The target was a GP-PDE domain-containing protein from Ahrensia, or possibly one domain of it. Its binding site spanned two helical stretches and the loops following them.

Target sequence: MSDLSFLTRSPIAHRGLHDGNKAVFENSMAAMLAAVEHGYAIELDVQLSGDDRAMVFHDSKLGRVTANQNPVKALKASELAEITLGGTSDVVNTLEEVLHAVNGKVSVVIEMKGDGNQADAERLARAVAGAVEDYNGEVAVMSFEHDLLQAFRATGSKCPLGLTALGVDDAALEKHRAALDYGIEFVSFYVKELPNAFVSEVREIHKMPVITWTVRTQDDVALTNQYADQMTFEGFLP

Starting nanobody (VHH) sequence: QVQLVETGGGLVQPGGSLRLSCTASGFTLSKSTNTWYRQAPGKQRELVAVIRNFYPQENYTDSVRGRFTISRDNTKNMVYLQMNSLKPEDTAVYYCNVYTKGSWGQGTQVTVSS

All structures and effects described here were predicted, and none rested on binding measurements. Numbering is sequential along each chain rather than by an antibody scheme; Met1 and all residues numbered above 114 belong to the target.

In the starting design, the first template, binder Ser32 and Thr33 in CDR1 and Thr100 in CDR3 hydrogen-bonded to target Asp181. Binder Tyr99 lay against Arg177, Leu180 and His206, while CDR2 and the framework met the surface around Ile205.

With T33S in place, predicted binding was stronger than for the template. Serine kept threonine's backbone and side-chain hydrogen bonds to target Asp181, so the methyl group seemed dispensable, although the contacts did not explain the gain. This mutant became the template.

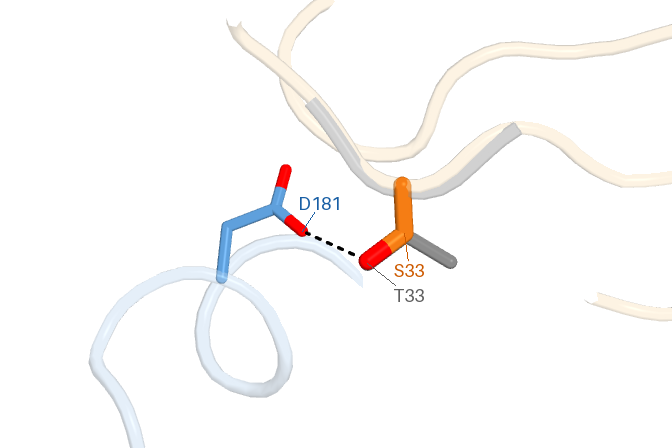
T33S beside target Asp181, with the old side chain gray, the new one orange and target residues blue. Throughout, dashed lines are the polar contacts of just the one model drawn; the text follows the consensus of the predictions, so the two can differ.

When Y99W was made in CDR3, the nanobody was predicted to bind far worse. The mutant could not be placed reliably on the target. Tryptophan is bulkier and lacks the hydroxyl suited to tyrosine's hydrogen bond with target His206, and either difference may have mattered.

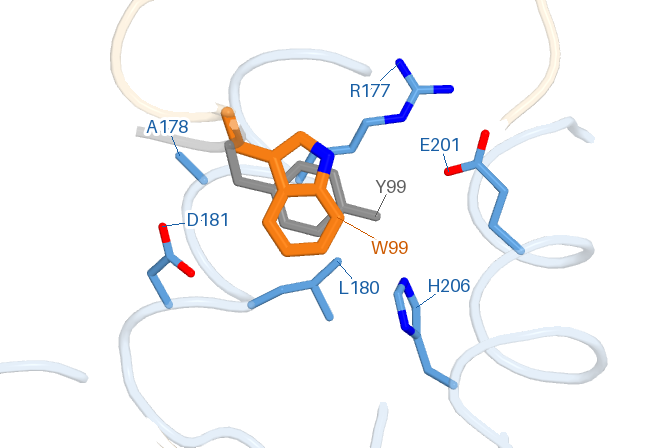
Y99W among target Arg177, Leu180, Asp181 and His206.

Within CDR2, the R52N mutation greatly increased predicted affinity. In the template, arginine had hydrogen-bonded to the backbone of target Leu180, whereas asparagine only grazed Leu180 and His206. However, binder Tyr55 now lay against target Gly183 and bonded to its backbone, suggesting that the shorter side chain let the loop settle. R52N was carried forward.

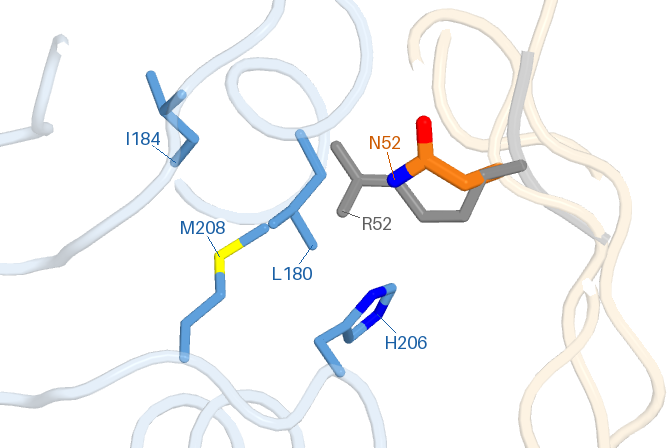
R52N with target Leu180, Ile184, His206 and Met208.

The result for T100N was poorer predicted binding. Binder Thr100 had held target Asp181 through both backbone and side-chain hydrogen bonds, but asparagine hardly reached it. An amide was probably a poor geometric substitute for the hydroxyl.

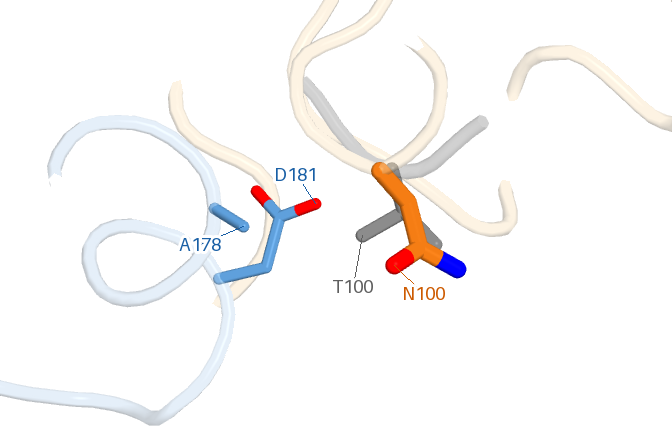
T100N with target Ala178 and Asp181.

Carrying V50T and T100H, the modelled complex appeared far less stable than the template, and no dependable binding arrangement emerged. The first mutation added polarity where binder Val50 had rested on target His206, and the second replaced a hydroxyl partner of Asp181 with a ring. Their effects could not be separated.

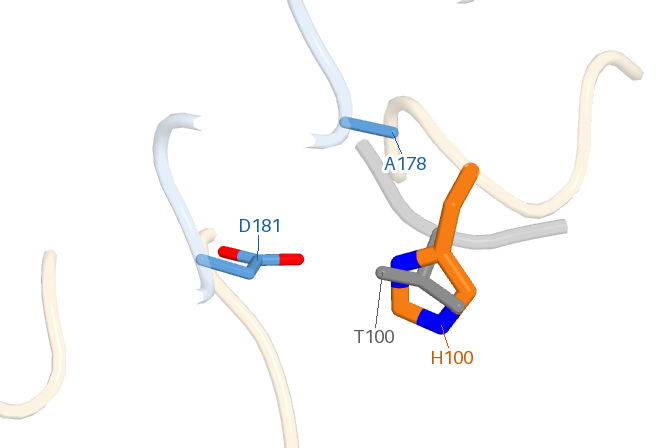
T100H laid onto the earlier design's pose, with target Ala178 and Asp181.

With T100S in place, computed binding was about the same as for the template. Serine preserved the backbone hydrogen bond to target Asp181 but not the side-chain one, suggesting that a small residue that left the backbone in position was enough. The template kept threonine.

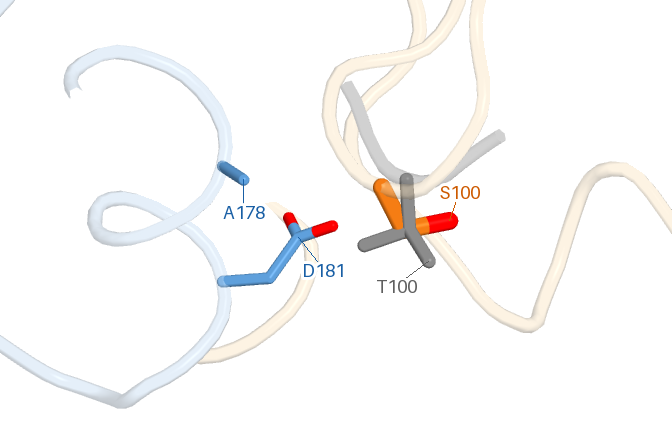
T100S with target Ala178 and Asp181.

When Y55D and K101E were made together, the nanobody was predicted to bind far worse, and its placement became uncertain. Binder Tyr55 had touched target Met1, Gly183 and Glu185 and hydrogen-bonded to Arg153 and the Gly183 backbone, while binder Lys101 had no lasting partner. Losing the ring or adding negative charge near an acidic surface could have been responsible.

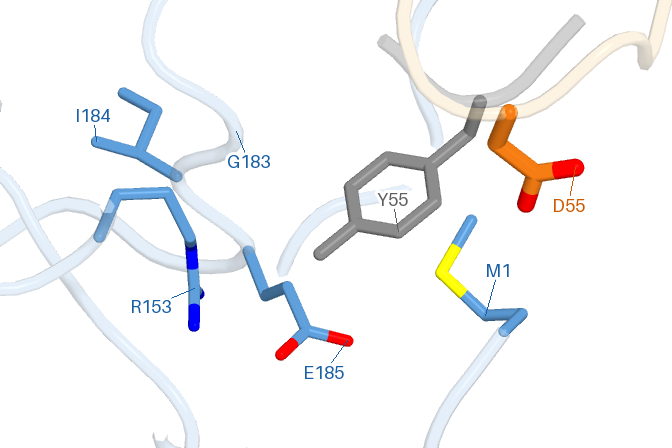
Y55D with target Met1, Arg153, Gly183, Ile184 and Glu185.

Within CDR2, the F54V mutation decreased predicted affinity. Phenylalanine had covered target Arg153, Tyr182 and Gly183, whereas valine met Asp181 and Gly183. In this template, the smaller side chain apparently did not make up for the lost aromatic surface.

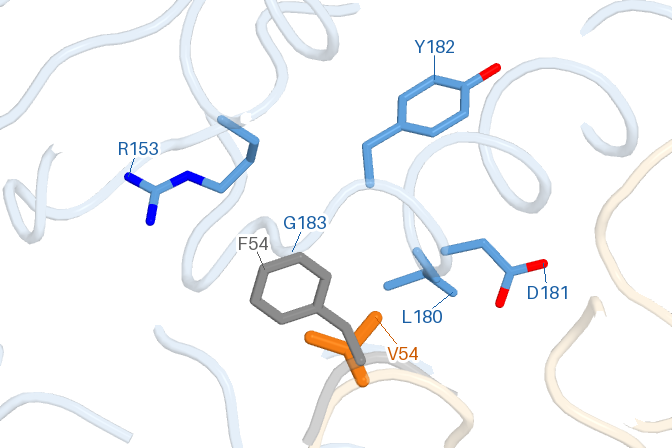
F54V with target Arg153, Asp181, Tyr182 and Gly183.

The result for S33R was much poorer predicted binding, with no trustworthy model of the complex. Although arginine might seem a natural partner for target Asp181, serine had already bonded to it at close range, and the long side chain probably did not fit.

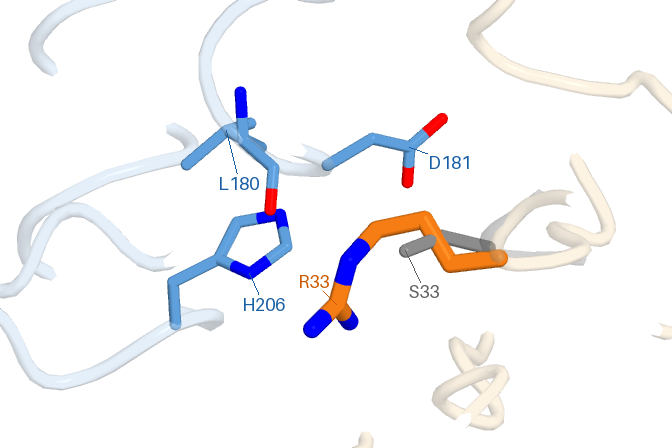
S33R laid onto the earlier design's pose, with target Leu180, Asp181 and His206.

Carrying Y99G, the modelled complex appeared far less stable than the template and had no well-defined arrangement. Glycine removed the side chain that had lain across target Arg177, Leu180 and His206. Together with Y99W, this suggested a need for tyrosine's particular shape and hydrogen bonding.

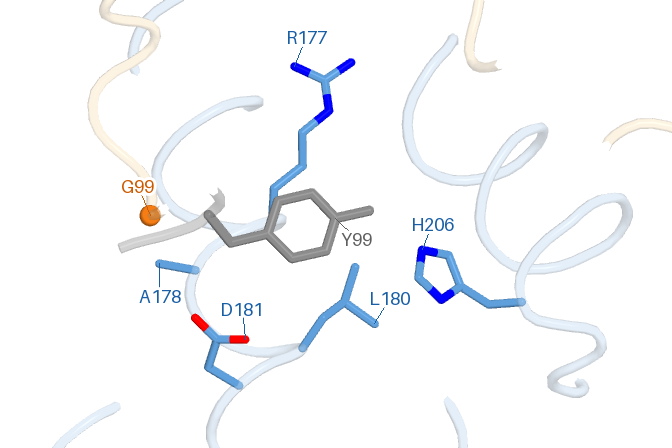
Y99G laid onto the earlier design's pose, with target Arg177, Leu180 and His206.

With N53K and F54V in place, predicted binding was stronger than for the template. Binder Lys53 rested against target Asp181, which asparagine had only brushed, and Val54 joined it there, giving up phenylalanine's contacts. Binder Tyr55 shifted its hydrogen bond from the backbone of Gly183 to that of Ile184 and left Glu185 for Met208, while binder Asn59 bonded to the Ile205 backbone. Because F54V alone had been unfavorable, lysine probably supplied the gain, alone or in concert with valine, perhaps by bringing positive charge near the aspartate. Both mutations entered the template.

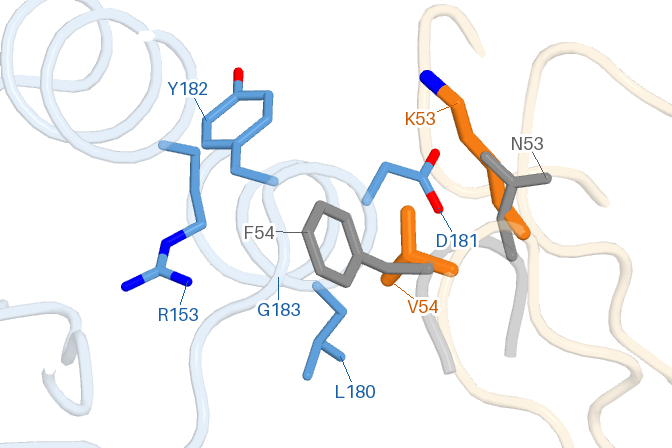
N53K and F54V with target Arg153, Asp181, Tyr182 and Gly183.

When Q57K was made in CDR2, the nanobody was expected to bind worse. Neither side chain engaged the target consistently, but binder Asn59 lost its hydrogen bond to target Ile205, and framework Thr61 its contact with that residue. The effect therefore seemed indirect.

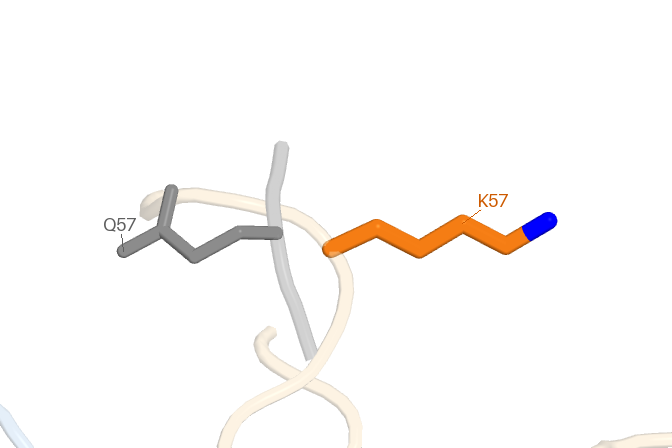
Q57K, with no target residue close enough to be drawn.

Within the binder, Y55D alone greatly decreased predicted affinity. Tyrosine had bonded to the backbones of target Leu180 and Ile184 and lain against Gly183 and Met208, whereas aspartate found no stable partner. The salt bridge from binder Asp62 to target Lys207 was among the further losses, suggesting that the ring had anchored the surrounding region.

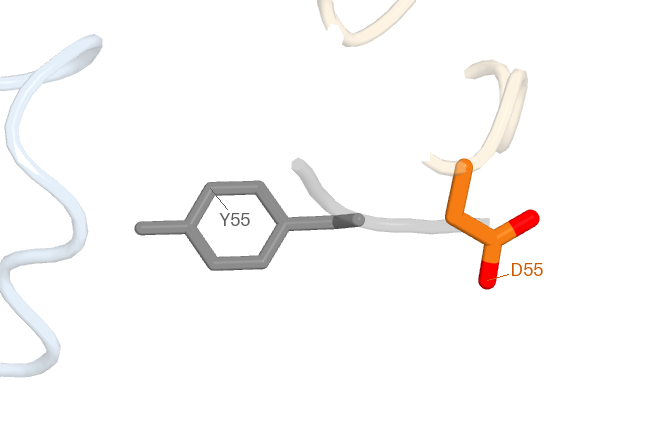
Y55D, with the old binder laid onto the new pose and no target residue close enough to be drawn.

The result for E58I was poorer computed binding. Neither residue at this CDR2 position held on to the target, but binder Tyr55 lost its contacts with Gly183, Ile184 and Met208. The branched, hydrophobic side chain may have altered the loop's shape.

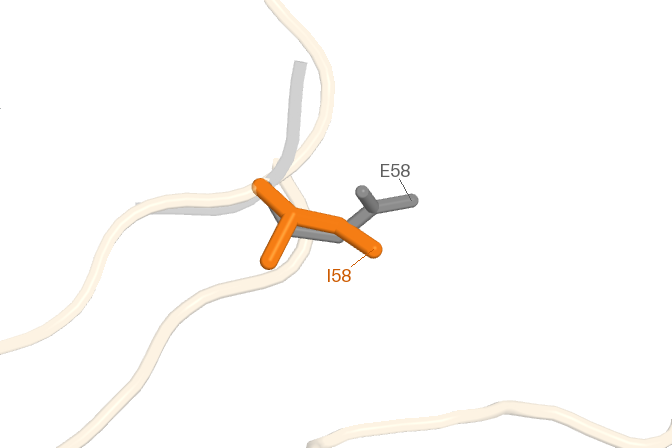
E58I, with no target residue close enough to be drawn.

Carrying T100D, the modelled complex appeared far less stable than the template. Threonine's hydrogen bond to target Asp181 gave way to a glancing contact, probably because the carboxylates repelled each other. Binder Tyr55 and Asn59 also lost interactions.

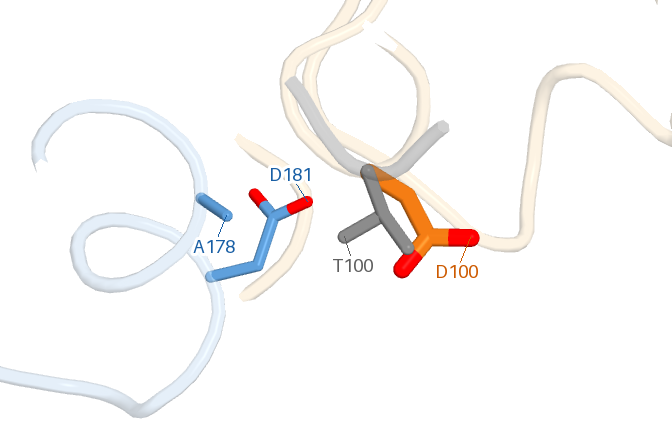
T100D with target Ala178 and Asp181.

The best design overall combined T33S, R52N, N53K and F54V, and was predicted with a confident interface to bind far better than the starting nanobody.

Final sequence: QVQLVETGGGLVQPGGSLRLSCTASGFTLSKSSNTWYRQAPGKQRELVAVINKVYPQENYTDSVRGRFTISRDNTKNMVYLQMNSLKPEDTAVYYCNVYTKGSWGQGTQVTVSS

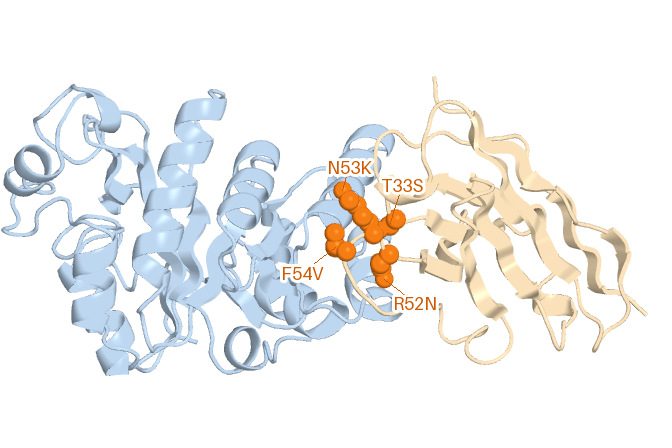
The final complex, with the target pale blue, the binder pale orange and the side chains that differ from the start as orange spheres.

The predictions favored a binder that surrounded target Asp181 with small hydroxyl side chains: serine at 33 beside the unchanged Ser32, and threonine or serine at 100. They favored tyrosine at 99, against Arg177, Leu180 and His206, and at 55, against the Gly183 loop and Met208. In CDR2, asparagine was preferred to arginine at 52, and valine at 54 was favored only alongside Lys53. Framework Tyr37, Leu47, Thr61 and Asp62 extended the interface over target Glu201, Ile205 and Lys207, although they were never varied.

The changes to avoid, according to the predictions, were arginine at 33, an amide or acid at 100, and the tested replacements of either Tyr55 or Tyr99. Even binder positions 57 and 58, which lacked steady contacts of their own, were better left as glutamine and glutamate.